# Substitutions in a minibinder for a CULT domain-containing protein

The target was a CULT domain-containing protein from Gammaproteobacteria.

Target sequence: MSELVTTKKKPTVIESLLDDFEEKLKKRSDNFIKCANCKHVLTHEDTAISVGGTHRHVKTNPFGLTFEFRCYSEALGCAISGPDESAHSWFPGCVWQYLHCEACNQHLGWFFHGSESFYGMRSDAICIE

Starting minibinder: MKKKSPREIARDILRNFLDNSIKYVENGGKIESVRYQFAISSILSHYRNVSLDDLKKLRKELD

Nothing was tested at the bench; all structures and effects on binding are computational predictions.

## Trial 1: F38L

F38L, in the binder's second helix, ranked far lower than the starting design, which served as the first template. Phe38 had rested against Ala79 on a target strand, but the leucine variant could not be placed reliably. The ring may have supplied a broad surface that leucine lacked.

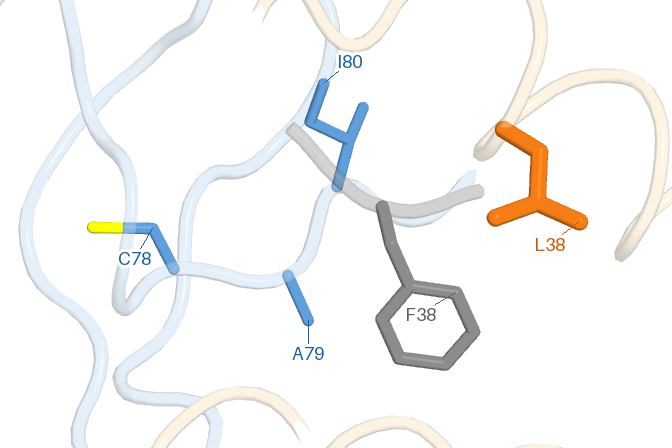
F38L laid onto the earlier pose near target Cys78, Ala79 and Ile80, with the old side chain gray, the new one orange and target residues blue. Here and below, any dashes link polar atoms that lie close in one sampled model; only those that persist from model to model count as bonds in the text.

## Trial 2: E61P

E61P left the ranking essentially unchanged, and the template was kept. Both side chains touched target Ile14. Proline usually disrupts helices, but this close to the end of the binder's third helix it probably had little to disturb.

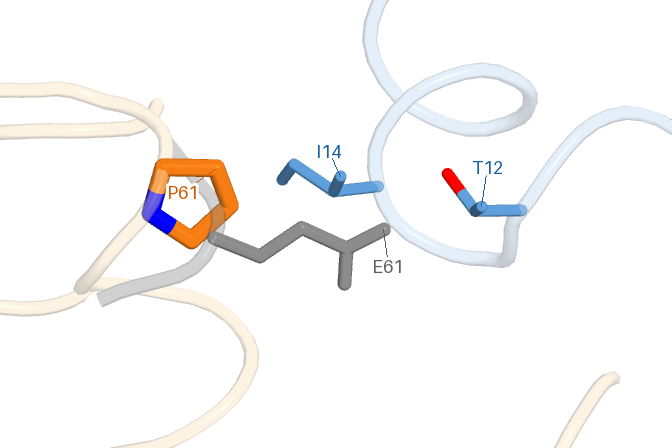
E61P beside target Thr12 and Ile14.

## Trial 3: I43A

The modelled interface deteriorated with I43A. From a binder loop, Ile43 had reached target Leu17 and Phe21, whereas alanine reached only Leu17. The binder shifted, gaining some contacts and losing others, which apparently did not compensate for the missing hydrophobic bulk.

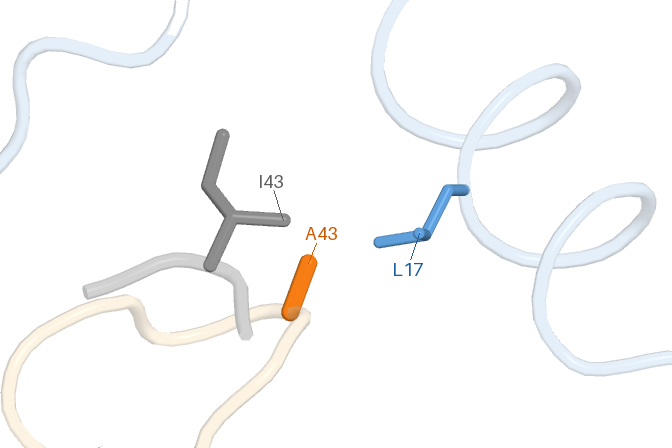
I43A near target Leu17, with the old binder laid onto the new pose.

## Trial 4: I13E

I13E was predicted to diminish binding sharply. Ile13, in the binder's first helix, had lain against target Phe21, Leu76 and Gly77; with glutamate, no dependable pose emerged. Burying a charge among these nonpolar residues was probably too costly.

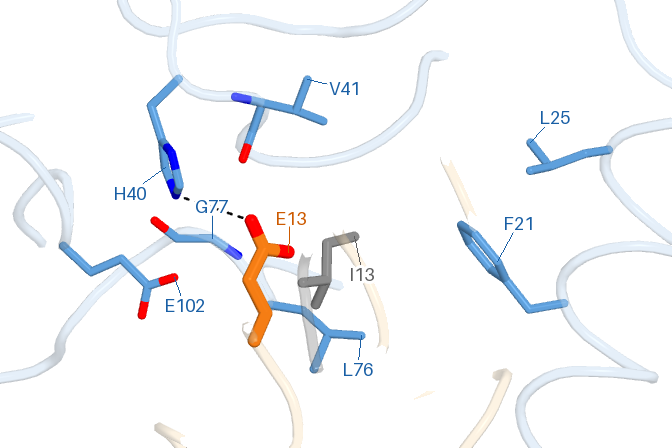
I13E amid target Phe21, Leu76, Gly77 and their neighbors.

## Trial 5: I13T

I13T was predicted to boost binding greatly and became the template. Threonine kept the contacts with target Phe21 and Leu76 but gave up Gly77. The pose shifted: binder Phe17 met target Leu76, binder Asn20 met target Ala79, and binder Asn16 hydrogen-bonded to target Glu102, while some packing by binder Ile9 and Asn16 was lost. Smaller than isoleucine and, unlike glutamate, uncharged, threonine may have let the helix settle more favorably.

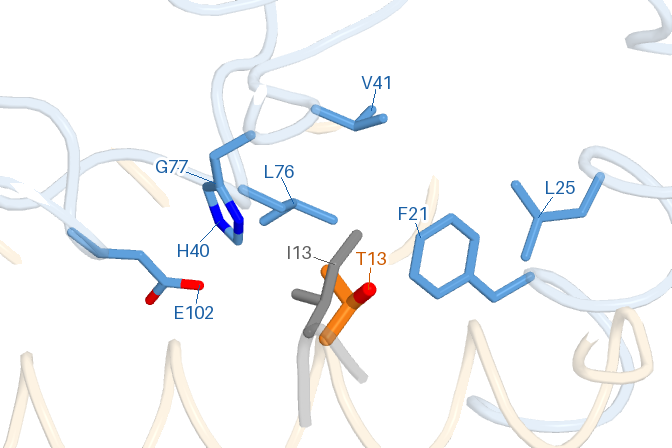
I13T amid target Phe21, Leu76, Gly77 and their neighbors.

## Trial 6: L44T

With L44T, the design ranked far below the template. Leu44, in a binder loop, had packed against target Leu17, which the shorter, more polar threonine only grazed. Binder Lys30 also lost its salt bridge to target Asp84, and binder Ser41 its hydrogen bond to target Glu74. Leucine's reach may have steadied the whole arrangement.

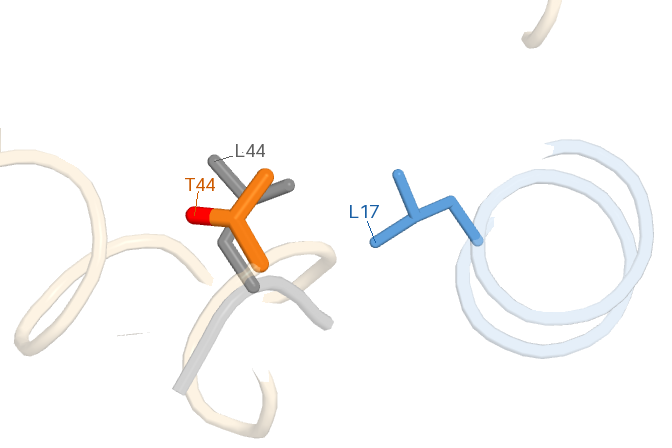
L44T near target Leu17, with the old binder laid onto the new pose.

## Trial 7: Y36I

Y36I improved the modelled interface and was carried forward in the template. Isoleucine, in the second helix, touched the same target strand residues as tyrosine, Phe111 and His113. Elsewhere, binder Tyr24 gained a hydrogen bond to target Gln97, and binder Ser33 lost one to target Asp84. A compact hydrophobic group may have fitted the two rings better, though the contacts left the cause uncertain.

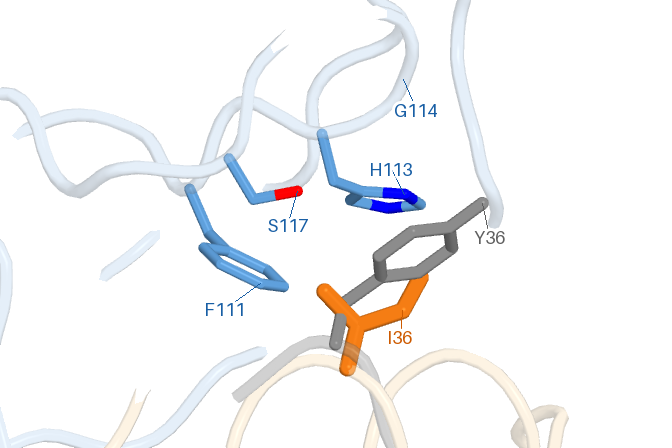
Y36I beside target Phe111, His113, Gly114 and Ser117.

## Trial 8: N16F

Predicted binding diminished steeply with N16F. Asn16, in the first helix, had sat against Glu102 in a target loop, and the variant yielded no trustworthy pose. A bulky nonpolar ring was plausibly a poor neighbor for that carboxylate.

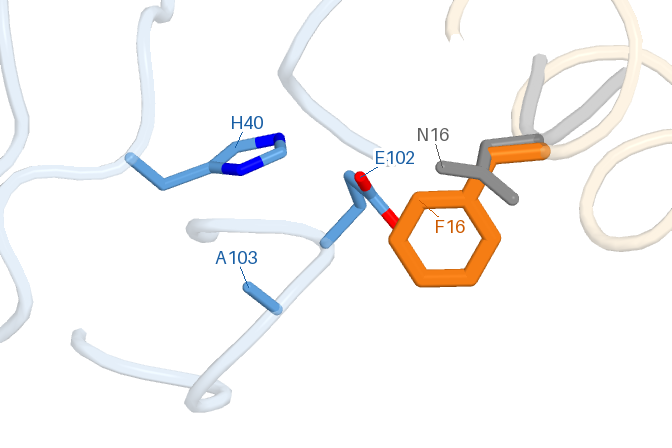
N16F laid onto the earlier pose near target His40, Glu102 and Ala103.

## Trial 9: Q37N

Q37N ranked much lower than the template. Gln37, in the second helix, had touched target Ile80 and Phe111. Asparagine, one methylene shorter, kept Phe111 and hydrogen-bonded to target Tyr119, but lost Ile80; binder Ser41 also lost its bond to target Glu74. Reach seemed to matter more than the new hydrogen bond.

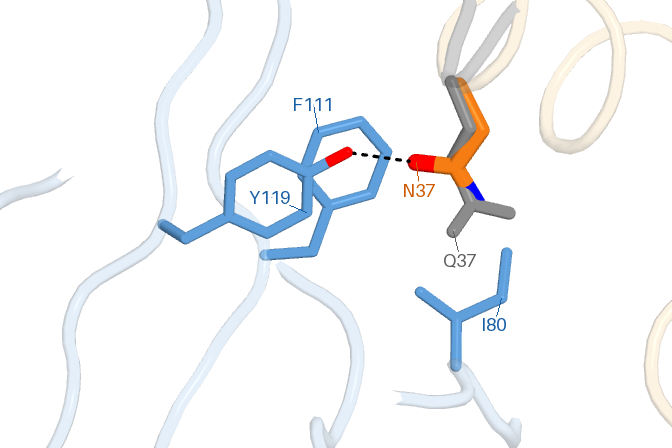
Q37N among target Ile80, Phe111 and Tyr119.

## Trial 10: R7F

R7F was predicted to diminish binding. In the first helix, Arg7 had packed against target Leu18 and Glu22 and formed salt bridges with Asp19 and Glu22. Phenylalanine preserved that packing but could not pair with the acids, the likely cause of the decline. Binder Arg11 also lost touch with target Leu18.

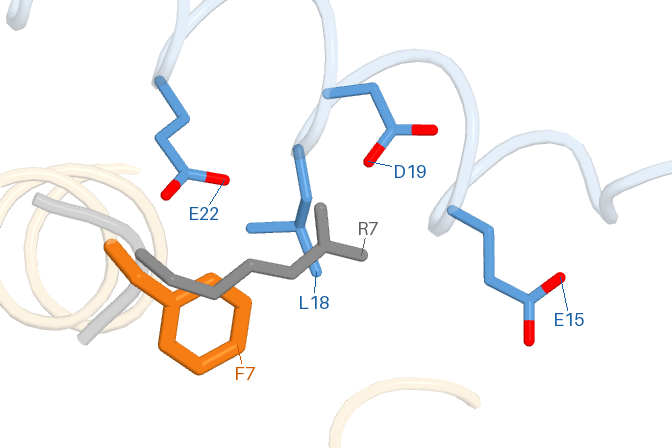
R7F facing target Glu15, Leu18, Asp19 and Glu22.

## Trial 11: A10I

The modelled interface deteriorated on introducing A10I into the first helix. Alanine had touched target Phe21, and isoleucine added Leu18. However, binder Pro6 and Ile9 changed partners, and binder Thr13 lost target Phe21. The extra bulk probably crowded a close fit between helices.

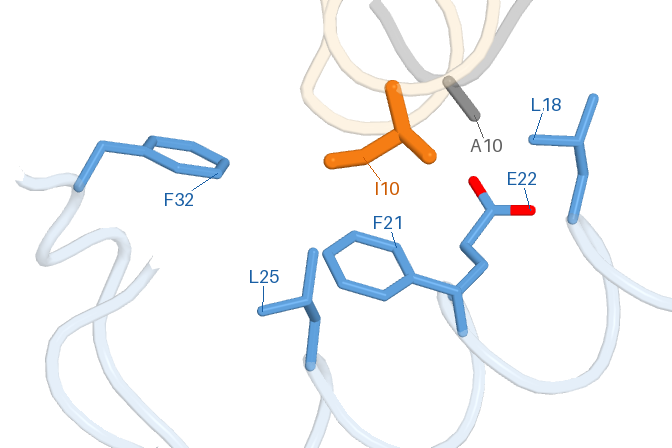
A10I near target Leu18, Phe21, Glu22 and Leu25.

## Trial 12: L14V

L14V was predicted to diminish binding substantially. From the first helix, Leu14 had spanned target Leu17, Leu18 and Phe21. Valine fell short of Leu17, and the bond from binder Ser41 to target Glu74 disappeared. Being hydrophobic was apparently insufficient without leucine's length.

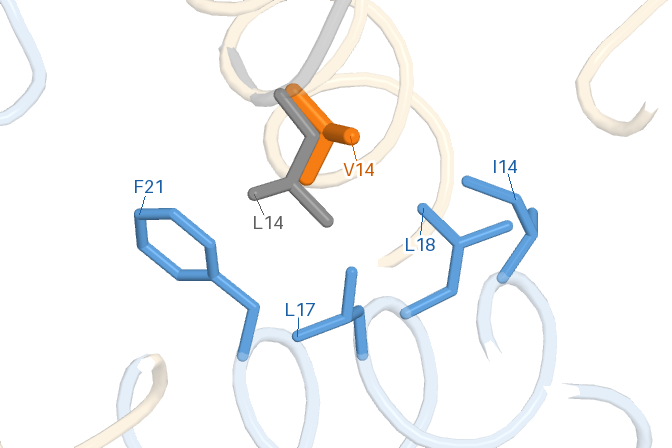
L14V facing target Ile14, Leu17, Leu18 and Phe21.

## Trial 13: Y47Q

Y47Q placed the design far lower in the ranking. Tyr47, in a binder loop, had covered target Val13 and Leu17, while glutamine merely brushed Val13. Binder Ile43 picked up target Leu17, but binder Ser41 again lost its bond to target Glu74. A flexible amide was probably poor cover for this hydrophobic patch.

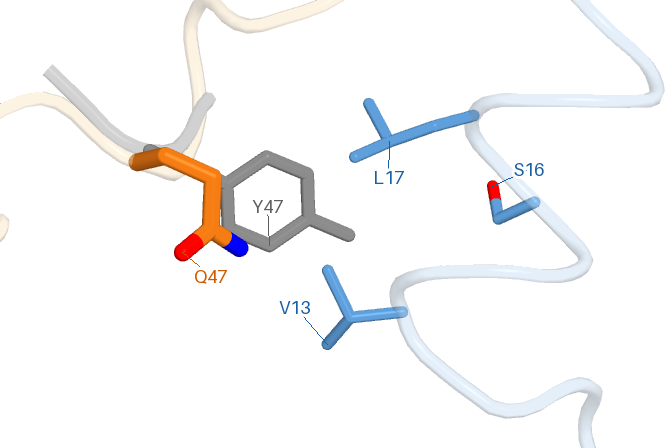
Y47Q near target Val13, Ser16 and Leu17.

## Trial 14: A10R

The modelled interface deteriorated severely with A10R. Alanine had fitted against target Phe21, but arginine left the binder without a credible pose. Together with the isoleucine result, this suggested little spare room, with charge perhaps adding to the penalty.

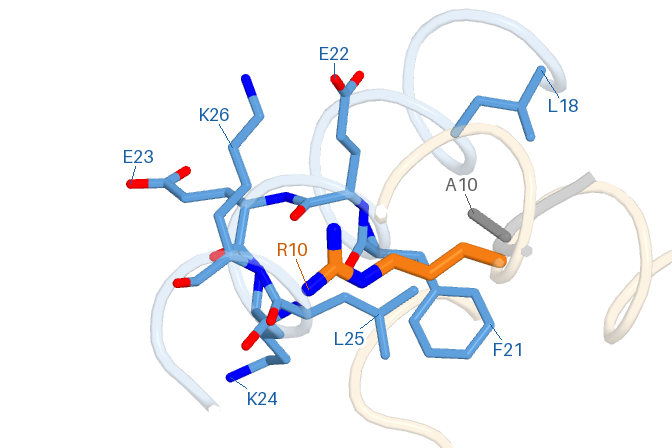
A10R laid onto the earlier pose near target Leu18, Phe21, Glu22 and Leu25.

## Trial 15: N49K

N49K made no appreciable difference to predicted binding and was not adopted. Neither side chain at this binder loop position touched the target consistently, which probably explained why the added charge was tolerated.

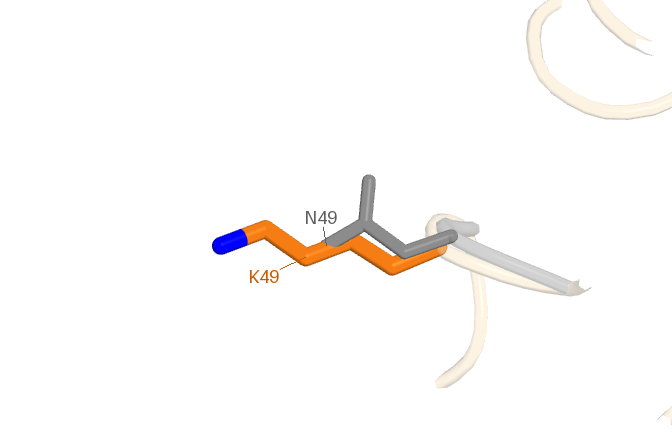
N49K, with no target residue close enough to be drawn.

## Trial 16: F17L

The F17L variant ranked far beneath the template. Phe17, in the first helix, had leaned on target Leu76, whereas leucine only skimmed Leu76 and Glu102. Binder Leu14 lost target Phe21, and binder Ser41 its bond to target Glu74. The larger ring likely filled space that leucine could not.

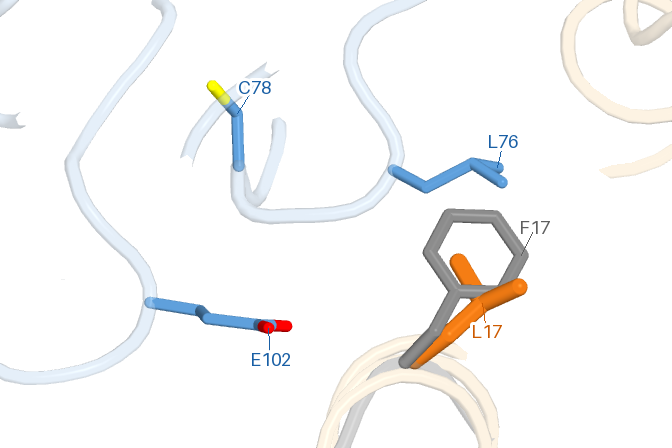
F17L near target Leu76, Cys78 and Glu102.

## Trial 17: Y24N

Y24N was predicted to diminish binding. Tyr24, in the first helix, had packed against target Ile80 and Ser81 and hydrogen-bonded to Gln97. Asparagine, presumably too short, kept only faint contact with the first two and lost that bond. The link from binder Ser41 to target Glu74 vanished as well.

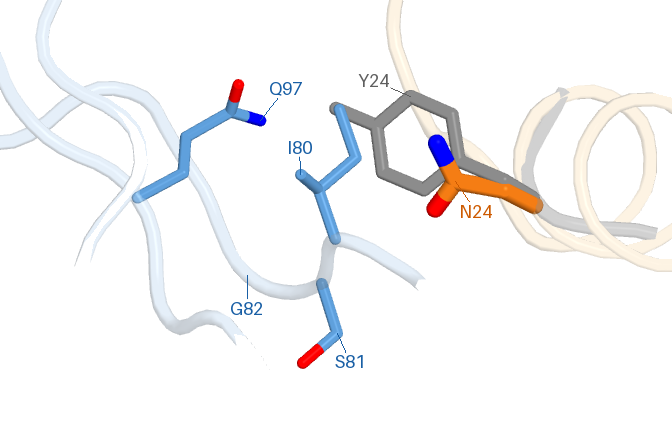
Y24N beside target Ile80, Ser81, Gly82 and Gln97.

## The resulting design

The best design carried I13T and Y36I. It ranked far higher than the start and had a confidently predicted interface.

Final minibinder: MKKKSPREIARDTLRNFLDNSIKYVENGGKIESVRIQFAISSILSHYRNVSLDDLKKLRKELD

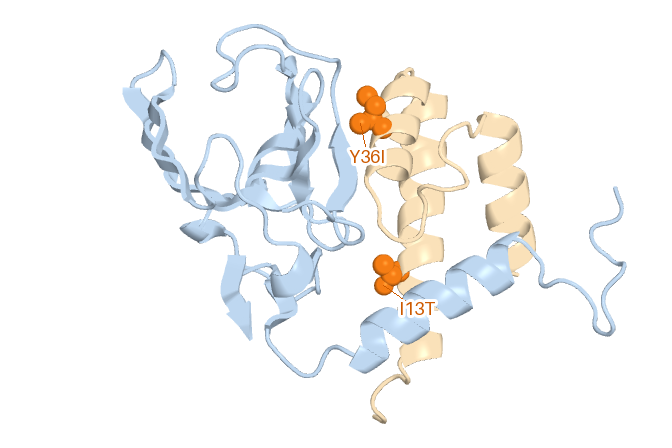
The whole final complex, with the target pale blue, the binder pale orange and side chains that differ from the start as orange spheres.

## What this target wants from a binder

The predictions favored thorough hydrophobic coverage of the target's helical face at Val13, Leu17, Leu18 and Phe21, supplied by binder Leu14, Ile43, Leu44 and Tyr47. Closest to target Phe21 they favored small, uncharged side chains, alanine at binder position 10 and threonine at 13. At the acidic edge, they favored binder Arg7 pairing with target Asp19 and Glu22.

On the target's strands and loops, the preferred binder residues were aromatic Phe17 against target Leu76, Tyr24 reaching target Ile80 and Gln97, compact Ile36 against target Phe111 and His113, and Gln37 long enough to touch target Ile80. Small, polar Asn16 suited target Glu102. Binder Phe38 mattered in the starting pose but made no steady contact in the final one.

The predictions argued against adding bulk at binder positions 10 and 16, placing charge at 10 or 13, removing it at 7, and shortening the side chains that reached hydrophobic patches. Many lower-ranked variants also lost the bond from binder Ser41 to target Glu74, although no trial tested it directly. Binder positions 49 and 61 each tolerated the one substitution tried.